# Shaping a Minibinder to the Acidic Face of an Acyl Carrier Protein

The surface covered by this minibinder centers on one helix of its target, an acyl carrier protein from the Bacteroidota/Chlorobiota group. Glutamates and aspartates line the helix, with a valine and an isoleucine among them, and neighboring loops extend the site at its edges. The binder, 92 residues long, meets this surface with its first two helices.

Target sequence: MLNSVNQQVIDFTAAYTGTSPGAIDDSTTLVSLGIVTREDCVEYIIELEDSFNLTYEEGDANGIETVGNATALIEKKLGGPAS

Starting binder sequence: NDRERLQAFIRVYKQLRLRVEPLAKTPSHDRVIGKARMAFFRPAYRPFEELRAAGVSDEEFQAFLESLAREADRVVEEAKRLVAEDDARRAQ

Structure prediction before any mutation:
Amino acid sequence: MLNSVNQQVIDFTAAYTGTSPGAIDDSTTLVSLGIVTREDCVEYIIELEDSFNLTYEEGDANGIETVGNATALIEKKLGGPAS
Amino acid sequence: NDRERLQAFIRVYKQLRLRVEPLAKTPSHDRVIGKARMAFFRPAYRPFEELRAAGVSDEEFQAFLESLAREADRVVEEAKRLVAEDDARRAQ
């Protein structure tokens, strides 16, 4: 079954945090999932990007507060070569 | 350069992940392993940023990475212990 980027991010985040994927949507904050500090967020984004075979670059974790923000980051990086 | 140093730091962290990830057989293990990874990453990332901002030599930066690799060895052993403790709690 093909999954959207958003669903893939939700599934990754659920496994990463040990929570149910059904409990997560794009408005869910990373803090509410235990991803609290700046370092926690950097670690999460490194792992998320790795799951999409993307390379973490400086600043990627900036402004990422929700699962929806993380989805937008991944979508942007997957589509970046299009220019 | 700064990008190469960032990637080298990330490589050390990812090697830790590859070593602890197979220990997790249950969602309870996932939470325990996640805490072990955070315990490594939280105190490692800020010193990495400080060394990079200070413009330390390649030799000093490499020594830092080697010290992190030794800390990663310790974290792997801690992760094994935490998984075993989790299993013991479930058996009761």
């Amino acid at each position: 079954m093909l999954n959207s980027v958003n669903q893939q991010v939700i599934d990754f985040t659920a496994a990463y945090t040990g929570t149910s994927p059904g409990a997560i949507d794009d408005s869910t904050t990373l803090v509410s999932l235990g991803i609290v500090t700046r370092e926690d967020c950097v670690e999460y984004i490194i792992e998320l990007e790795d799951s999409f075979n993307l390379t973490y670059e400086e600043g990627d974790a900036n402004g990422i507060e929700t699962v929806g923000n993380a989805t937008a980051l991944i979508e942007k990086k997957l589509g970046g070569p299009a220019s | 350069n700064d990008r190469e140093r960032l990637q080298a730091f990330i490589r050390v962290y990812k090697q830790l992940r590859l070593r602890v990830e197979p220990l997790a057989k249950t969602p309870s293990h996932d939470r325990v392993i996640g805490k072990a990874r955070m315990a490594f990453f939280r105190p490692a990332y800020r010193p990495f940023e400080e060394l990079r901002a200070a413009g330390v030599s390649d030799e000093e930066f490499q020594a830092f990475l080697e010290s992190l690799a030794r800390e990663a060895d310790r974290v792997v052993e801690e992760a094994k212990r935490l998984v075993a403790e989790d299993d013991a709690r479930r058996a009761q």

All structures and outcomes here are computed, with each effect inferred by comparing predicted interfaces and none measured by experiment. Each candidate is made from, and judged against, the parent sequence, meaning the best design so far. Edits always refer to the binder.

## Contacts along both binder helices

The first candidate, p.Arg42Tyr, is predicted to bind far more weakly than the parent sequence. Arg42, on the binder's second helix, forms a salt bridge with target Asp40. Tyrosine gives this up and rests against target Thr37 and Glu39, while binder Glu49 now lies near the like charge of Glu39. Packing a neutral ring against this acidic patch appears to be a poor substitute for pairing charges.

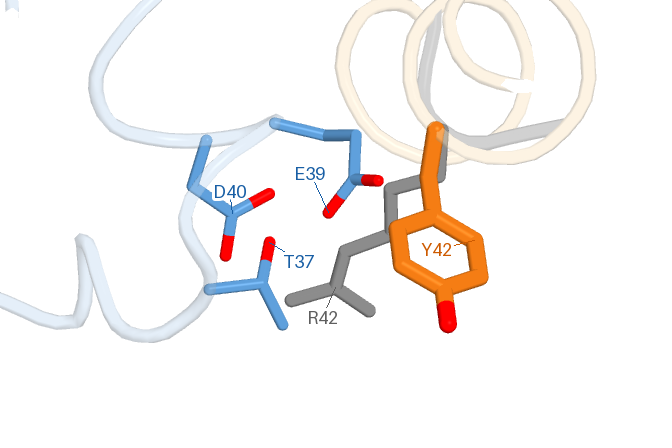
The p.Arg42Tyr edit beside target Thr37, Glu39 and Asp40, with the old side chain in gray, the new one in orange and target residues in blue. Throughout, dashed lines are the polar contacts of just the one model drawn; the text follows the consensus of the predictions, so the two can differ.

On the first helix, p.Leu6Tyr comes out behind in the prediction. Leucine nestles against Tyr56, Glu57 and Glu58 in a target loop, whereas tyrosine keeps Tyr56 and Glu58 but loses Glu57. A larger side chain need not pack better, and the flat ring probably follows this loop less closely than branched leucine does.

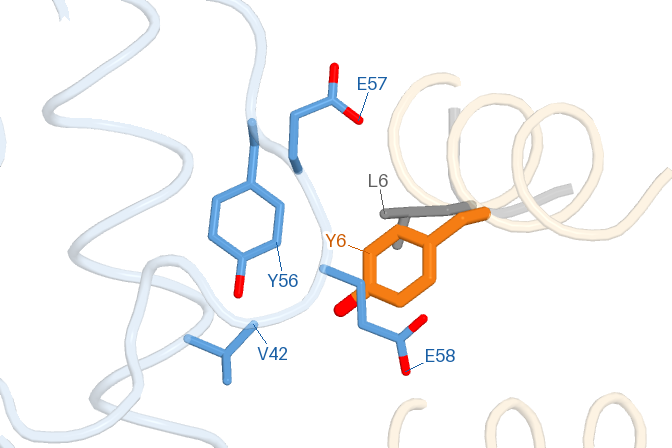
The p.Leu6Tyr edit with target Val42, Tyr56, Glu57 and Glu58.

The combination of p.Tyr13Lys, p.Lys14Tyr and p.Glu49Trp is computed to be strongly unfavorable. In the parent sequence, Tyr13 hydrogen-bonds to target Glu43 and Glu47 and lies against Ile46, and its first-helix neighbor Lys14 pairs with target Asp50. On the second helix, Glu49 pairs with target Arg38. The candidate cannot be placed reliably on the target, so its new contacts are unknown. Each edit removes a well-matched side chain, and their effects cannot be separated.

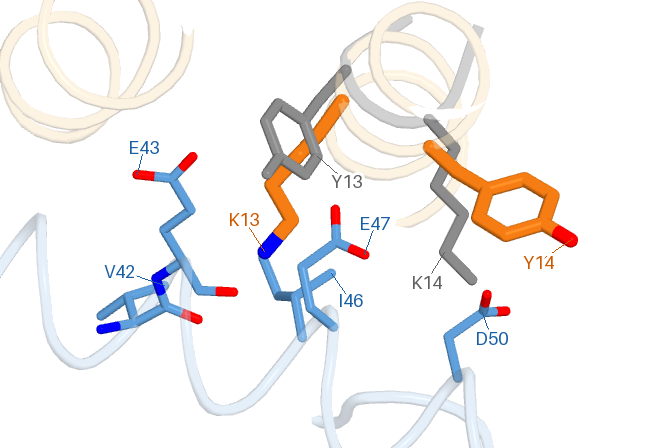
The p.Tyr13Lys and p.Lys14Tyr edits, overlaid on the parent's pose, near target Glu43, Ile46, Glu47 and Asp50.

With p.Arg31Lys, predicted binding is essentially unchanged. Arg31, on the second helix, donates a hydrogen bond to the backbone of target Gly18, while the shorter lysine finds no lasting partner. This bond at the edge of the site seems to contribute little. The parent sequence keeps its arginine.

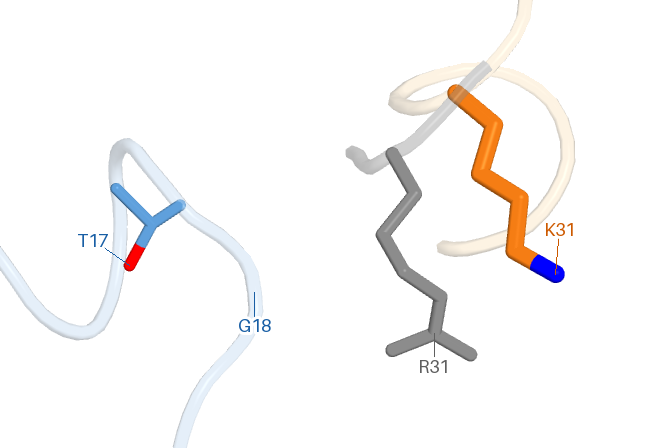
The p.Arg31Lys edit next to target Thr17 and Gly18.

## Facing the target's central helix

The candidate p.Arg37Met falls far behind in the prediction. Arg37 reaches from the binder's second helix to form a salt bridge with target Glu43, and with methionine there the model finds no dependable binding arrangement. Methionine is also long and flexible, which suggests that the missing ingredient is arginine's charged, hydrogen-bonding tip.

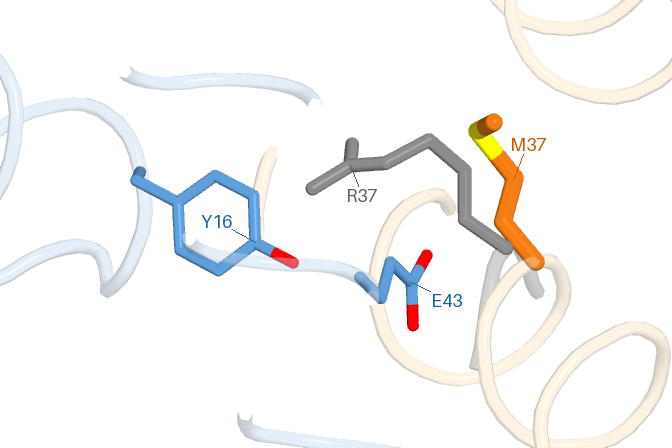
The p.Arg37Met edit, overlaid on the parent's pose, with target Tyr16 and Glu43.

One helical turn along, p.Phe41Tyr is predicted to bind much more weakly. Binder Phe41 sits in the middle of the interface, against target Val42 and Ile46 and the flanking Glu39 and Glu43. The tyrosine version has no well-defined position on the target. The only addition is a hydroxyl group, which may lack room here or be shielded from water without gaining a suitable partner.

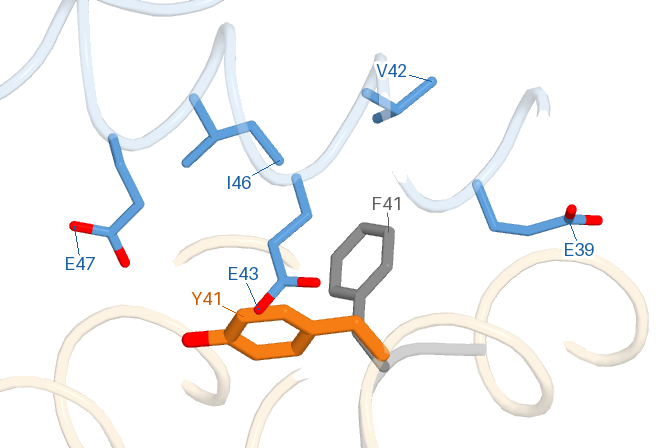
The p.Phe41Tyr edit, overlaid on the parent's pose, among target Glu39, Val42, Glu43, Ile46 and Glu47.

At the same position, p.Phe41Ile is computed to be highly unfavorable. Isoleucine contacts target Glu43 and Glu47, leaving the Val42 and Ile46 surface that phenylalanine covers, and the interface rearranges. Binder Arg37 gains a salt bridge to target Glu47, Arg17 packs against Asp50, and Met38 meets Tyr16. However, binder Tyr13 loses its hydrogen bonds to target Glu43 and Glu47, and Lys14 loses its salt bridge to Asp50. The phenyl ring thus seems to help hold both binder helices in register.

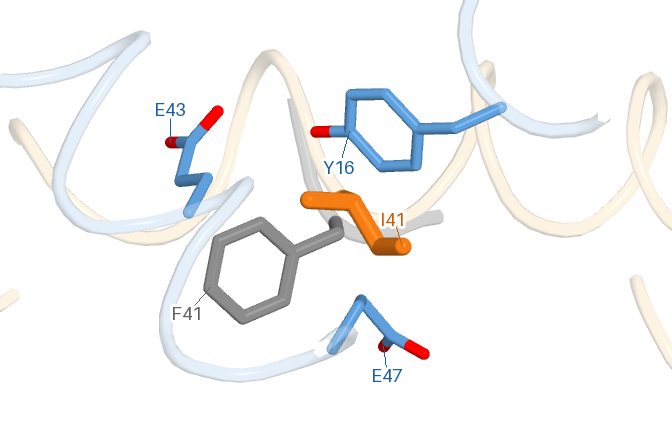
The p.Phe41Ile edit, with the old binder overlaid on the new pose, near target Tyr16, Glu43 and Glu47.

## The first helix and its target partners

Together, p.Arg3Gln, p.Leu6Lys and p.Gln7Asp come out far behind in the prediction. The original binder residues hold the target loop: Arg3 pairs with Glu57, Leu6 packs along Tyr56 to Glu58, and Gln7 hydrogen-bonds to the backbone of Tyr56. No trustworthy complex emerges for the candidate. Losing a salt bridge, charging a hydrophobic position and placing aspartate near an acidic loop could all contribute.

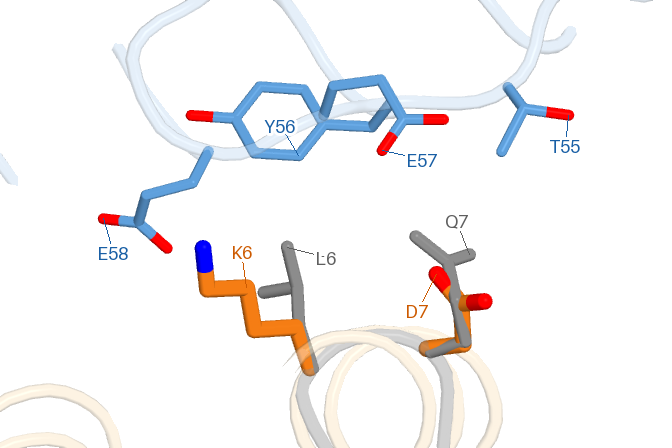
The p.Leu6Lys and p.Gln7Asp edits, overlaid on the parent's pose, along target Thr55, Tyr56, Glu57 and Glu58.

The single edit p.Tyr13Glu is also predicted to bind far more weakly, and leaves the binder's placement uncertain. Tyrosine offers a ring to target Ile46 and hydrogen bonding to Glu43 and Glu47. Glutamate offers neither the ring nor a donor, and would probably be repelled by those carboxylates. Charge may be only part of the explanation, since the earlier candidate with lysine here also loses ground, although it carries other edits.

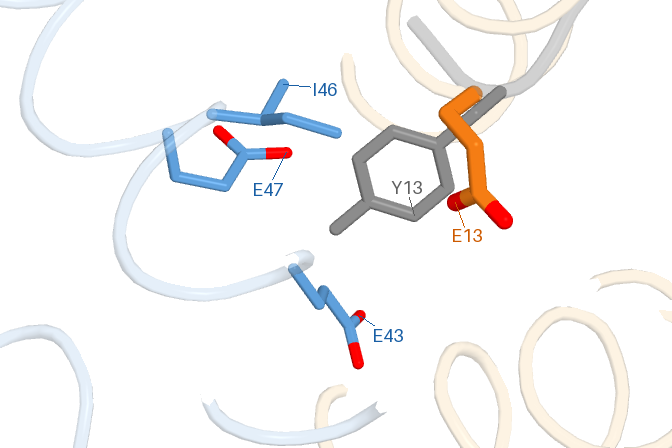
The p.Tyr13Glu edit, overlaid on the parent's pose, facing target Glu43, Ile46 and Glu47.

## The middle of the interface and its flanks

Back on the second helix, p.Arg42Gln is computed to be unfavorable. Glutamine only grazes target Thr37, Glu39 and Asp40, in place of arginine's salt bridge to Asp40. The penalty is smaller than with tyrosine, but both neutral replacements lose ground, suggesting that this position needs positive charge with enough reach.

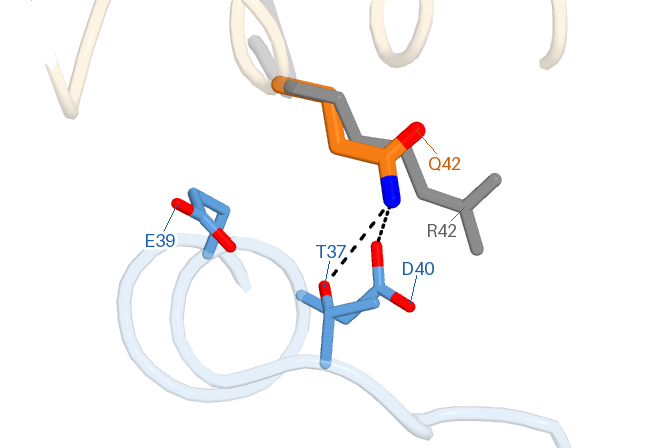
The p.Arg42Gln edit with target Thr37, Glu39 and Asp40.

The candidate p.Phe41Leu comes out a long way behind in the prediction. Where phenylalanine spans target Glu39, Val42, Glu43 and Ile46, leucine yields no reliable binding geometry. Taken with the isoleucine result, this implies that hydrophobicity alone is insufficient, and that the ring's breadth and flatness matter.

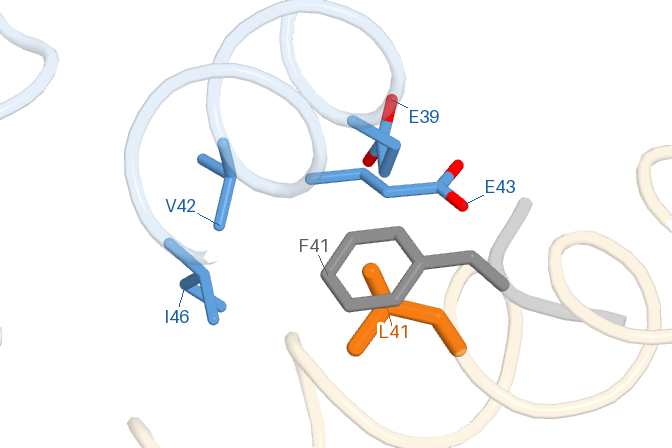
The p.Phe41Leu edit beside target Glu39, Val42, Glu43 and Ile46.

A candidate carrying p.Arg37Leu, p.Phe41Gly and p.Arg52Asn is predicted to bind much more weakly. These second-helix edits remove the side chains that pair with target Glu43 and Glu58, along with the central ring, and the model cannot settle on a complex. The result agrees with the single edits at positions 37 and 41, but says little about position 52 by itself.

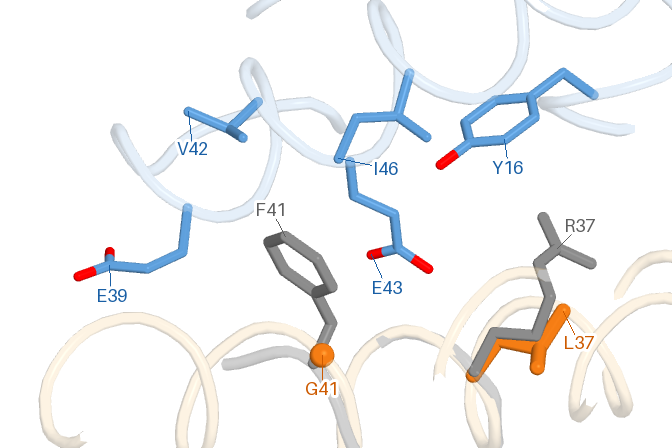
The p.Phe41Gly and p.Arg37Leu edits, overlaid on the parent's pose, with target Tyr16, Glu39, Val42, Glu43 and Ile46.

The set p.Ile10Lys, p.Asp30Pro and p.Glu49Asp is computed to be strongly unfavorable. In the parent sequence, first-helix Ile10 packs between target Ile46 and Tyr56, while on the second helix Asp30 brushes target Ala15 and Glu49 pairs with target Arg38. The candidate's contacts cannot be read with confidence. Lysine would bring charge into a hydrophobic contact, proline can distort a helix, and aspartate shortens the reach to the arginine, so any of them could be responsible.

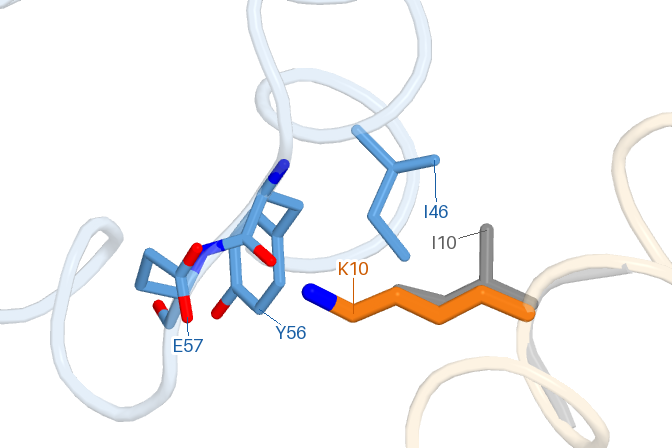
The p.Ile10Lys edit, overlaid on the parent's pose, near target Ile46, Tyr56 and Glu57.

With p.Phe41Asn, the binder again falls far behind in the prediction and has no clear docking position. Small, polar asparagine is poorly suited to covering target Val42 and Ile46 as phenylalanine does. The replacements tested here, whether aromatic, aliphatic or polar, all point to a requirement for both shape and nonpolar character.

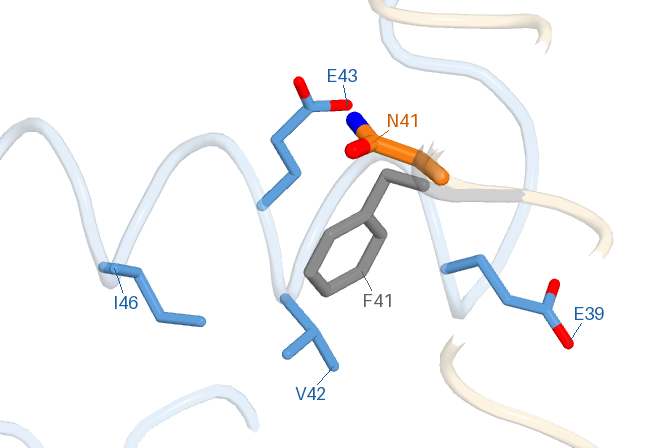
The p.Phe41Asn edit, overlaid on the parent's pose, among target Glu39, Val42, Glu43 and Ile46.

## The rim of the second helix

The candidate with p.His29Asn, p.Met38Arg and p.Arg52Ile comes out ahead in the prediction and becomes the parent sequence. Neither histidine nor asparagine at binder position 29 makes a persistent target contact. At binder position 38, methionine's packing against target Asp40 gives way to a light touch of arginine on Glu43. Isoleucine at position 52 forfeits the salt bridge to target Glu58. These contacts do not explain the gain, and no single edit can be credited, but that salt bridge appears dispensable in this combination.

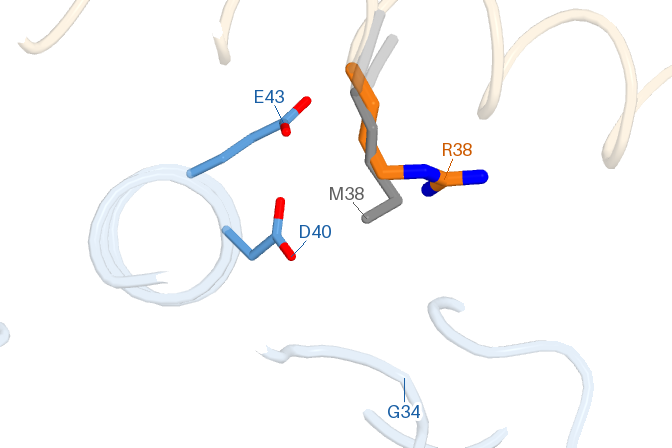
The p.Met38Arg edit with target Gly34, Asp40 and Glu43.

Added to this new parent, p.Asp30Val is predicted to bind more tightly and is carried forward. The binder's aspartate has no consistent target contact here, whereas valine lightly touches target Ala15. Binder Arg37 also regains its salt bridge to target Glu43, which is present in the starting design but not in the immediate parent. Removing a negative charge near an acidic target may help, as may offering a nonpolar group to the alanine.

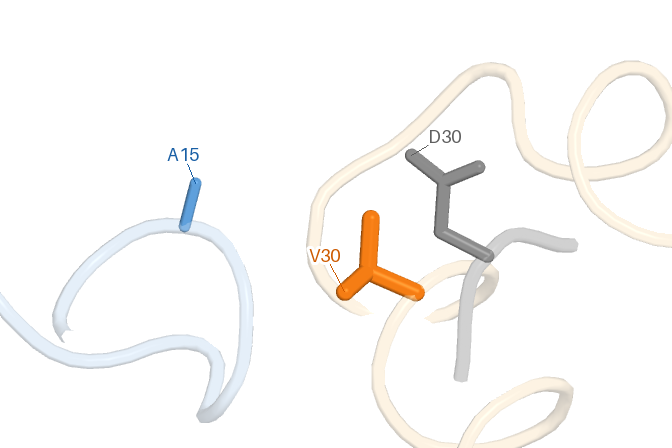
The p.Asp30Val edit beside target Ala15.

The edit p.Arg38Lys, at the binder position that began as methionine, is computed to be favorable and joins the parent sequence. Arginine only skims target Asp40 and Glu43, while lysine packs against Asp40. Both are positive, so the gain more likely reflects fit. Lysine's slender chain may restore the kind of packing that methionine provides while keeping a charge suited to this surface.

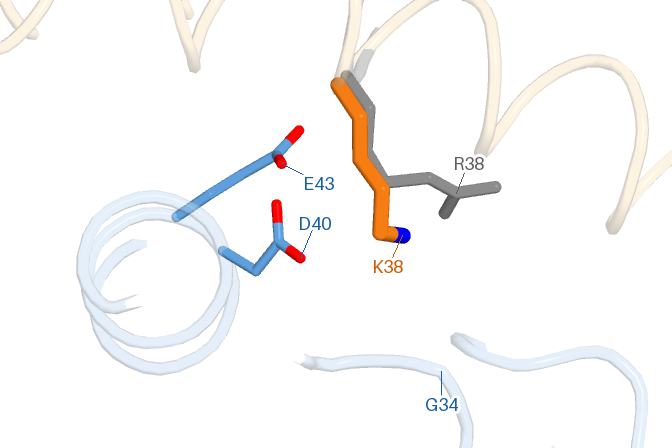
The p.Arg38Lys edit with target Gly34, Asp40 and Glu43.

The combination p.Arg3Lys, p.Lys38Asn and p.Glu49Gln comes out far behind in the prediction. Lysine at position 3, on the first helix, fails to maintain arginine's salt bridge to target Glu57. Glutamine at position 49 loses the pairing with target Arg38 and only brushes Glu58. Asparagine at binder position 38 trades packing on target Asp40 for hydrogen bonds to Asp40 and Glu43. Meanwhile, binder Arg37 loses both its packing against target Tyr16 and its salt bridge to Glu43. The new hydrogen bonds apparently cannot offset these losses, though the cost cannot be assigned to one edit.

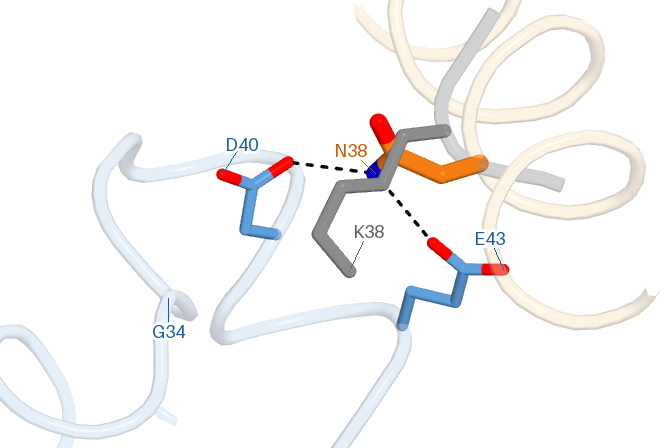
The p.Lys38Asn edit with target Gly34, Asp40 and Glu43.

## The assembled interface

The best design overall is the candidate produced by p.Arg38Lys. Relative to the start, it carries p.His29Asn, p.Asp30Val, p.Met38Lys and p.Arg52Ile.

Final binder sequence: NDRERLQAFIRVYKQLRLRVEPLAKTPSNVRVIGKARKAFFRPAYRPFEELIAAGVSDEEFQAFLESLAREADRVVEEAKRLVAEDDARRAQ

It is predicted to bind far more tightly than the starting design, and its interface is modeled with confidence. In this model, binder Val30 rests against target Gly18, and binder Arg37 packs against and hydrogen-bonds to target Tyr16 while pairing with Glu43.

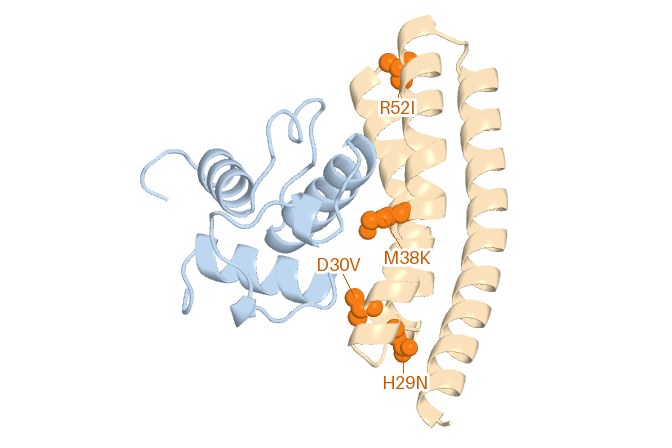
The final complex, with the target in pale blue, the binder in pale orange and the side chains that differ from the start as orange spheres.

## What the target asks of a binder

The predictions favor a nonpolar center surrounded by well-placed charges. Phenylalanine at binder position 41 covers target Val42 and Ile46, and tyrosine at 13 combines packing with hydrogen bonding to Glu43. Arginines at binder positions 37 and 42 pair with target Glu43 and Asp40. Leucine at 6 is preferred to tyrosine against the target loop.

The favored designs also retain binder Ile10 against target Ile46 and Tyr56, Gln7 at the Tyr56 backbone, and salt bridges from Arg3 to Glu57, Lys14 to Asp50 and Glu49 to target Arg38. These positions change only in combinations, so their individual importance is less certain. Binder Arg17, which pairs with target Glu47 and Asp50, and Tyr45, which packs against target Arg38, Glu39 and Val42, remain untested.

The computed gains come at the rim, with valine preferred to aspartate at binder position 30 and lysine to arginine at 38, while positions 29, 31 and 52 appear to tolerate change. The predictions argue against replacing the central phenylalanine, even with a close relative, against neutralizing Arg37 or Arg42, and against putting an acidic side chain at position 13, opposite the target's glutamates.